Scientist: The target is an HPr family phosphocarrier protein from a Lachnospiraceae bacterium, and the binder is a nanobody.

Target sequence: MLKKTVTIGMANGLDANEIAVLVQKSCKYSASVHLQIGTKKVNAKSIMGMLNICEAKGTEITLICDGSDEEKALNDIAAYIESGK

Starting nanobody: QVQLQESGGGLVQPGGSLRLSCTASESDAIIAYMGWYRQISGKERELVARINRAGSRIDYSDSVKGRFTITRDNTKNTVYLQMNSLKRGDTAVYYCNANIVLFLRGYDIWGQGTQVTVSS

Here is the predicted structure of the unmutated complex.
């Protein structure tokens, strides 16, 4: 299991497009992928779950990856959240 | 496809109030944000207010903060914009917007527009 605090770098934060891309990226990995802010923890492979984390640019969130490809998942998804790319 | 049904608007004196509503049709799309943009004559469309699905994040333009309030009723897929202390500078066409996810892609859906006129 790997955890990393990331800062949202996307200009519009996590709106519909960013959520959709994030879910698609998360689903590529066999590792479980979760995002946590405060007491809210959501499955990043779930569109409905991700709609509960609609945060603005500059917000810190915790990325949690657990599985055989957890390092690849963490690196790819963290880079996307921090840059929107 | 999501369709937006707008209501409200009209003519009001400065200092008056209006309430806009917008209802999204049921569809396979998941609505992330709903709200209003406005187009003041001769200017580009600008954000007025939007609210996310959970109601936990609300964005207002600086020009309407403290005067306008957006609320959402997810059981009816409806958002409401209460516009108080209206000024002549608020005269515009107000467009309902839904920011949606459909087939893992994000889209913006627009209503037909509702005229709001603030004049004595």
């Amino acid at each position: 299991m790997l955890k990393k605090t990331v800062t949202i770098g996307m200009a519009n934060g996590l709106d519909a497009n960013e959520i959709a891309v994030l879910v698609q990226k998360s689903c590529k990995y066999s590792a479980s992928v979760h995002l946590q802010i405060g007491t809210k923890k959501v499955n990043a492979k779930s569109i409905m779950g991700m709609l509960n984390i609609c945060e603005a640019k500059g917000t810190e969130i915790t990325l949690i990856c657990d599985g055989s490809d957890e390092e690849k998942a963490l690196n790819d998804i963290a880079a996307y959240i921090e840059s929107g790319k | 496809q999501v369709q937006l049904q707008e209501s409200g608007g009209g003519l009001v004196q400065p200092g008056g109030s209006l309430r806009l509503s917008c209802t999204a049709s049921e569809s396979d799309a998941i609505i992330a944000y709903m709200g209003w943009y406005r187009q003041i004559s001769g200017k580009e469309r600008e954000l007025v207010a939007r609210i996310n699905r959970a109601g936990s994040r609300i964005d207002y333009s600086d020009s309407v903060k403290g005067r306008f309030t957006i609320t959402r009723d997810n059981t009816k897929n409806t958002v409401y914009l209460q516009m108080n202390s209206l000024k002549r500078g608020d005269t515009a066409v107000y467009y309902c917007n839904a920011n949606i996810v459909l087939f893992l892609r994000g889209y913006d859906i627009w209503g037909q527009g509702t005229q709001v006129t603030v004049s004595s």

Where is the site?

Colleague: It spans the target's helical residues A16, N17, A20, Q24, I47, M48 and L51, and loop residues N12 to D15 and C54 to A56. Numbering is sequential along each chain, with no antibody scheme. Nothing here has been made or measured, so all structures and outcomes are computed.

Scientist: Each step mutates the parent sequence, the best design so far. Does N to V at position 52 give better affinity than the start?

Colleague: No, predicted affinity is poorer. The binder's N52, in CDR2, rests against target C54, whereas the valine variant has no reliable placement. A branched, nonpolar side chain may fit badly beside this loop.

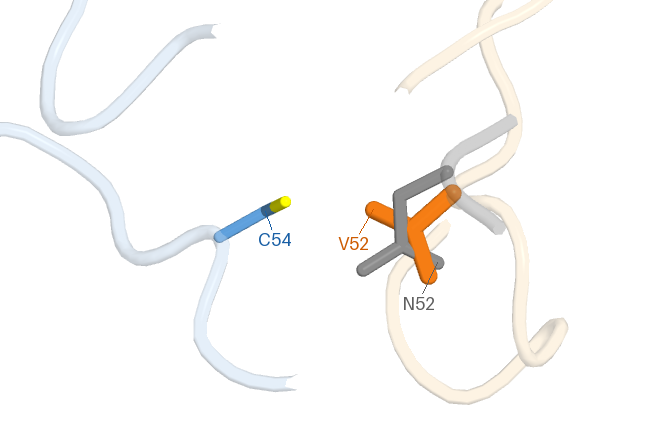
N to V at position 52 near target C54, with the old side chain gray, the new one orange and target residues blue. Only one of the repeated predictions is pictured each time, with dashes for its possible hydrogen bonds; the text counts only contacts that most of the models share.

Scientist: Will the target be bound less tightly after N to K at position 99?

Colleague: Yes, less tightly, by prediction. This CDR3 asparagine touches target A16 and hydrogen-bonds to its backbone. Lysine leaves the complex uncertain, perhaps because a long, charged chain cannot replace a compact amide.

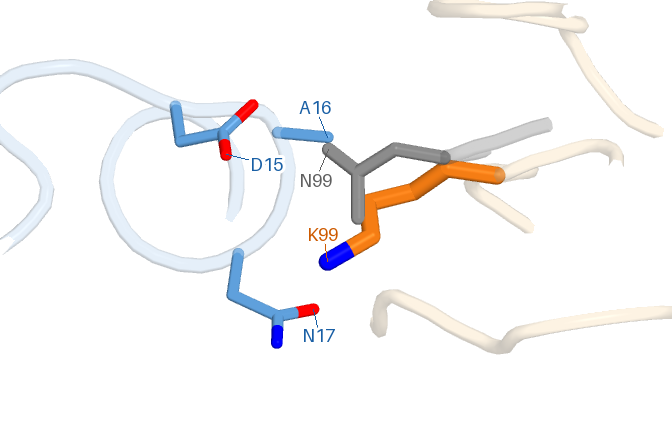
N to K at position 99, with target D15, A16 and N17.

Scientist: How does A to L at position 54 alter the interaction?

Colleague: The modelled strength is essentially unaltered. The CDR2 alanine has no consistent contact. Leucine reaches the target's N52, and binder R50 gains a salt bridge to target D15, but these bring no clear benefit, so alanine stays.

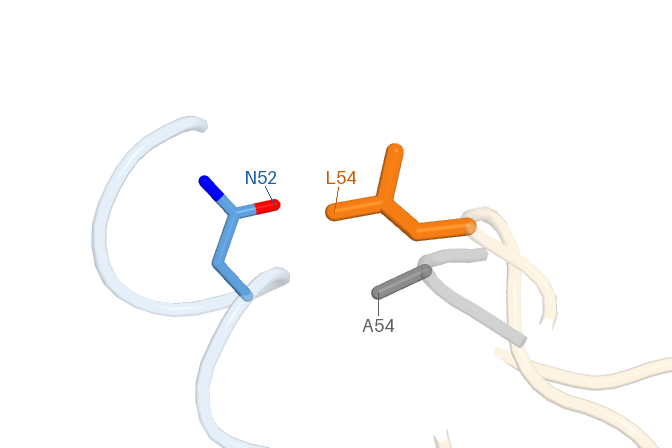
A to L at position 54, with target N52.

Scientist: What's Y to L at position 33 likely to do to binding?

Colleague: The prediction is that it enhances it. In CDR1, tyrosine lies against target D15, while leucine meets both D15 and C54. Binder R50 gains the salt bridge to D15, binder N52 a hydrogen bond to the C54 backbone, and binder S56 one to target E55. Removing the bulky ring may let CDR2 settle closer. This becomes the parent sequence.

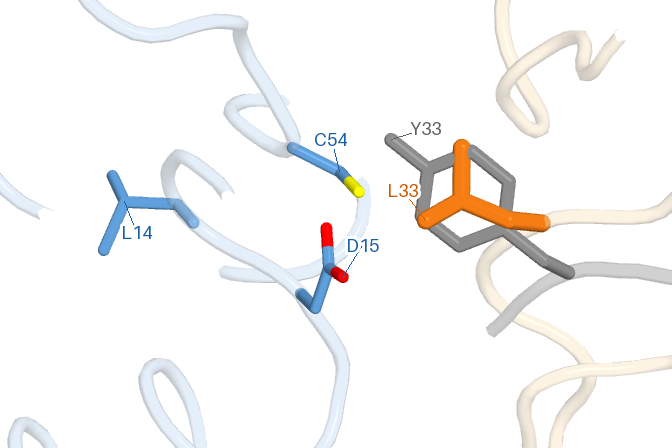
Y to L at position 33, with target L14, D15 and C54.

Scientist: Does R to Q at position 57 improve binding?

Colleague: No, predicted binding is far worse. This CDR2 arginine forms a salt bridge with target D15, hydrogen-bonds to the backbone of N12 and E55, and lies along E55 and A56. Glutamine gives no dependable complex, probably because it lacks the reach and charge to link those loops.

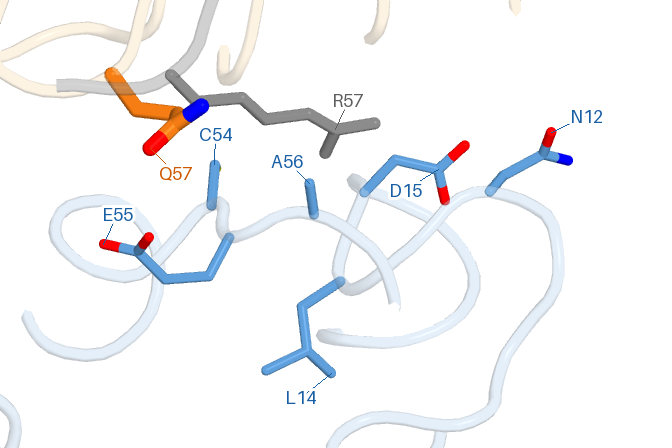
R to Q at position 57, with target N12, D15, E55 and A56.

Scientist: Does R to S at position 57 give better affinity than the parent sequence?

Colleague: No, computed affinity is poorer. Of arginine's partners, serine retains only target E55, and without the backbone bond. The binder's R50 also loses its salt bridge and S56 its hydrogen bond, suggesting that arginine steadies the surrounding network.

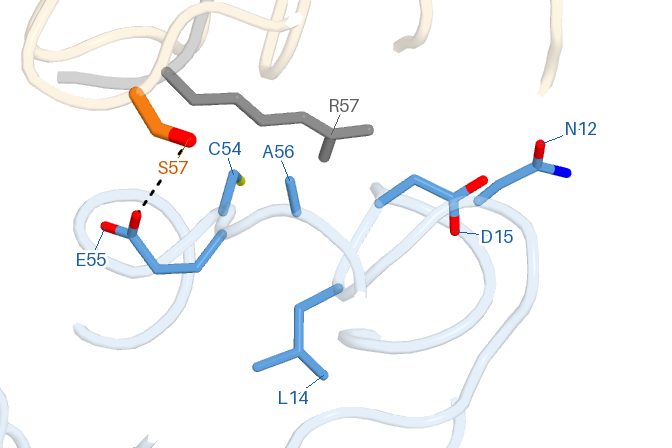
R to S at position 57, with target N12, D15, E55 and A56.

Scientist: Will binding be less tight after R to Y at position 57?

Colleague: Yes, it is predicted to be much less tight. Arginine's links to both loops give way to an uncertain arrangement. Tyrosine is large but uncharged, so bulk alone seems insufficient beside acidic target D15 and E55.

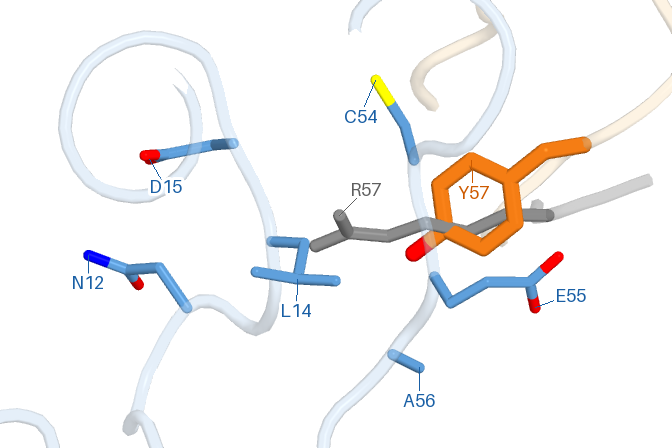
R to Y at position 57, with target N12, D15, E55 and A56.

Scientist: How does S to A at position 56 alter the interaction?

Colleague: The modelled interaction is diminished. The CDR2 serine hydrogen-bonds to target E55, while alanine makes no lasting contact. Losing the hydroxyl is the likely cost in this parent sequence.

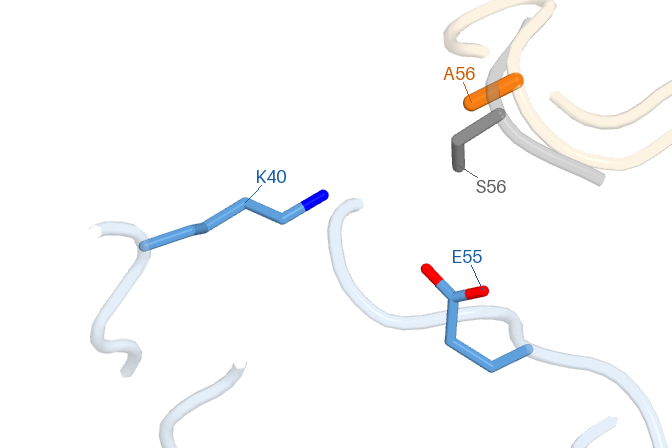
S to A at position 56, with target K40 and E55.

Scientist: What's D to H at position 59 likely to do?

Colleague: It is expected to diminish binding. The CDR2 aspartate only grazes target A56, yet with histidine the nanobody cannot be placed reliably. So faint a contact doesn't explain the loss.

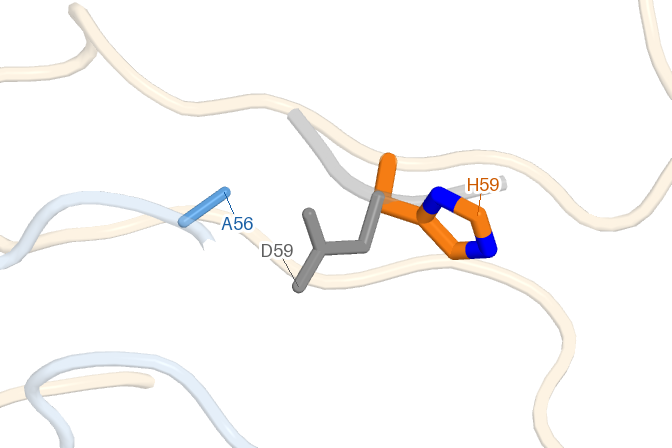
D to H at position 59, with target A56.

Scientist: Does N to S at position 52 improve binding?

Colleague: Yes, according to the prediction. Serine keeps asparagine's contact with target C54 but drops the hydrogen bond to its backbone, and binder S56 loses its bond to target E55. The contacts don't account for the gain, though alongside valine's result it hints that small and polar suits this spot. S52 joins L33 in the parent sequence.

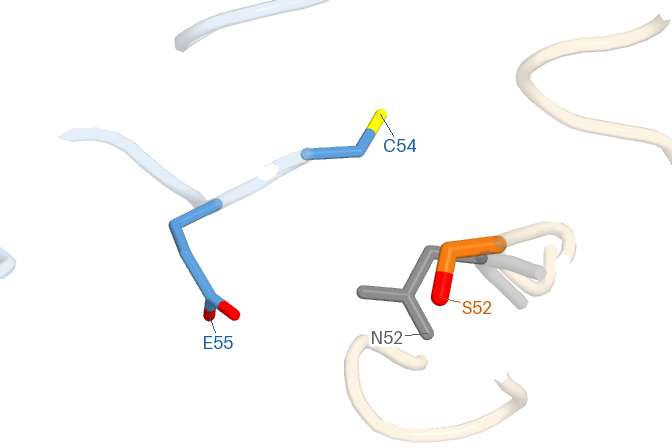
N to S at position 52, with target C54 and E55.

Scientist: Does A to T at position 32 give better affinity?

Colleague: No, predicted affinity is poorer. Both residues sit against target A16 from CDR1, so the contacts offer no explanation. Threonine may be too bulky or polar there.

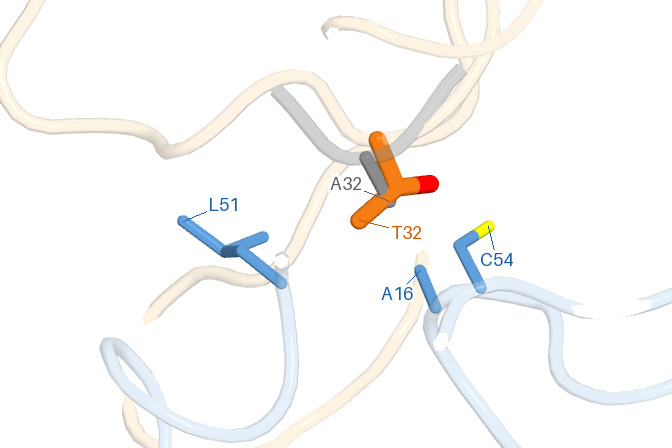
A to T at position 32, with target A16, L51 and C54.

Scientist: Will the target be bound less tightly after I to S at position 100?

Colleague: No, about equally tightly in the model. Either CDR3 residue merely brushes target A16, so this side chain probably contributes little. Isoleucine stays.

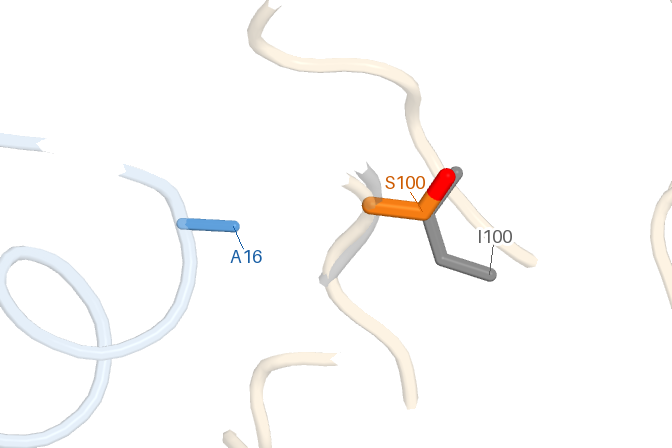
I to S at position 100, with target A16.

Scientist: How does R to K at position 105 alter the interaction?

Colleague: It leaves the predicted strength about the same. Both positive side chains just skim target A20 from CDR3. Binder S52 loses contact with target C54 at no evident cost, and the mutation isn't kept.

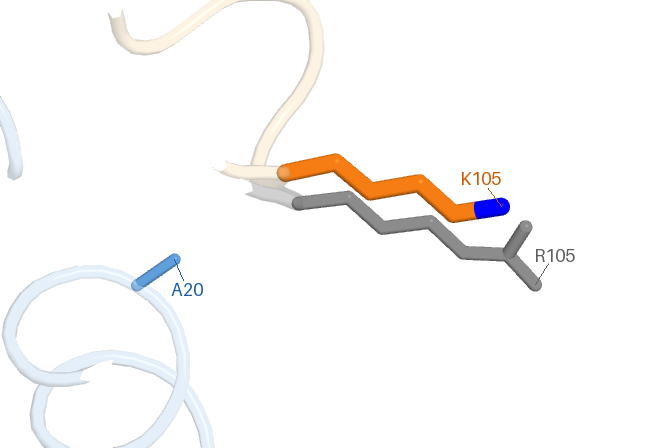
R to K at position 105, with target A20.

Scientist: What's S to T at position 56 likely to do?

Colleague: Likely nothing to predicted binding. In this parent sequence serine only lightly touches target K40 and E55. Threonine, also carrying a hydroxyl, does likewise, and serine remains.

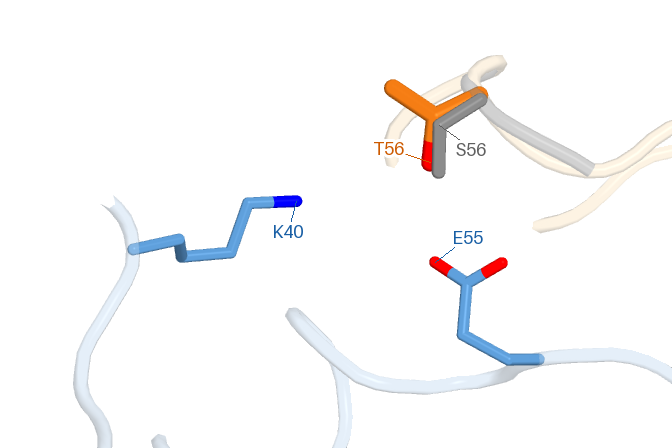
S to T at position 56, with target K40 and E55.

Scientist: Does N to R at position 99 improve binding?

Colleague: No, computed binding is far worse. Asparagine bonds to the backbone of target A16, whereas arginine yields no trustworthy complex. As with lysine, a long, positive chain seems unsuited here, even near the target's acidic D15.

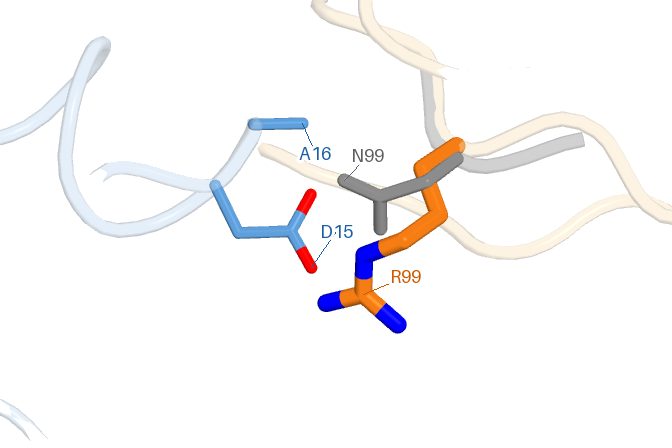
N to R at position 99, with target D15 and A16.

Scientist: Does I to L at position 30 give better affinity than the parent sequence?

Colleague: Yes, better predicted affinity. This CDR1 isoleucine touches target M48 and L51. Leucine also reaches I47, as isoleucine does in the starting design. Binder L33 and S52 lose contact with target C54, but leucine's branch, farther from the backbone, may fit the hydrophobic patch well enough to compensate. The mutation is kept.

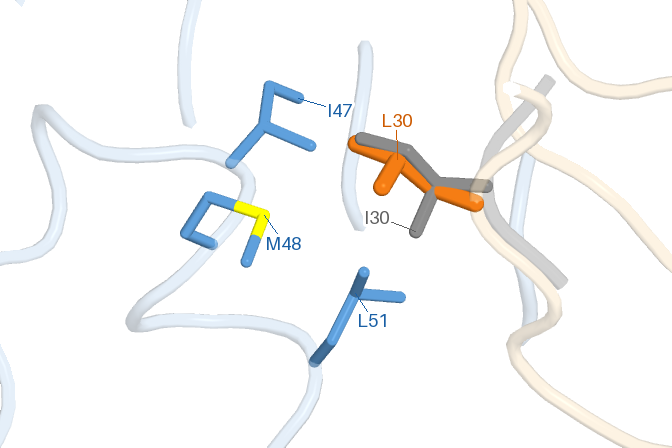
I to L at position 30, with target I47, M48 and L51.

Scientist: Which design is best overall?

Colleague: The one with L30, L33 and S52. Its modelled interface is confident, and its predicted binding is far better than the start's.

Final nanobody: QVQLQESGGGLVQPGGSLRLSCTASESDALIALMGWYRQISGKERELVARISRAGSRIDYSDSVKGRFTITRDNTKNTVYLQMNSLKRGDTAVYYCNANIVLFLRGYDIWGQGTQVTVSS

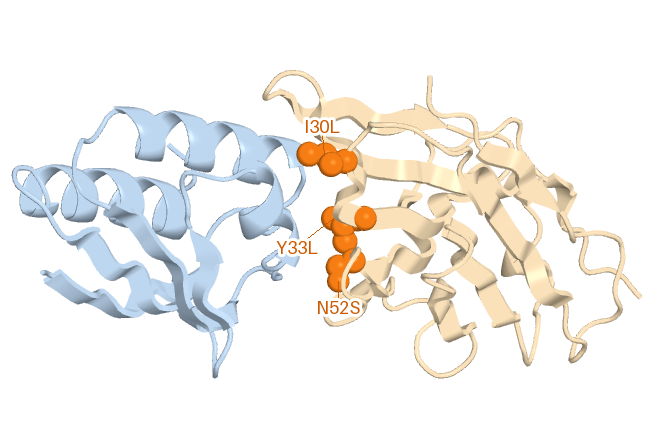
The final complex, with the target pale blue, the binder pale orange and side chains that differ from the start as orange spheres.

Scientist: So what does this target want from a binder?

Colleague: The predictions favor arginine at 57, linking target D15 to the backbone of N12, C54 and E55, and asparagine at 99, bonding to the A16 backbone. They prefer leucine at 30 against I47, M48 and L51, leucine at 33 beside D15, alanine at 32 and serine at 52.

The binder's R50 also pairs with target D15, R53 lies against L51, V101 meets A16 and I47, and L104 touches I47 and bonds through its backbone to Q24, though no step varies these positions.

The predictions argue against uncharged replacements at 57, long positive chains at 99, threonine at 32, valine at 52, histidine at 59, and removing the hydroxyl at 56 while it bonds to E55. The mutations tried at binder positions 54, 100 and 105 make little computed difference.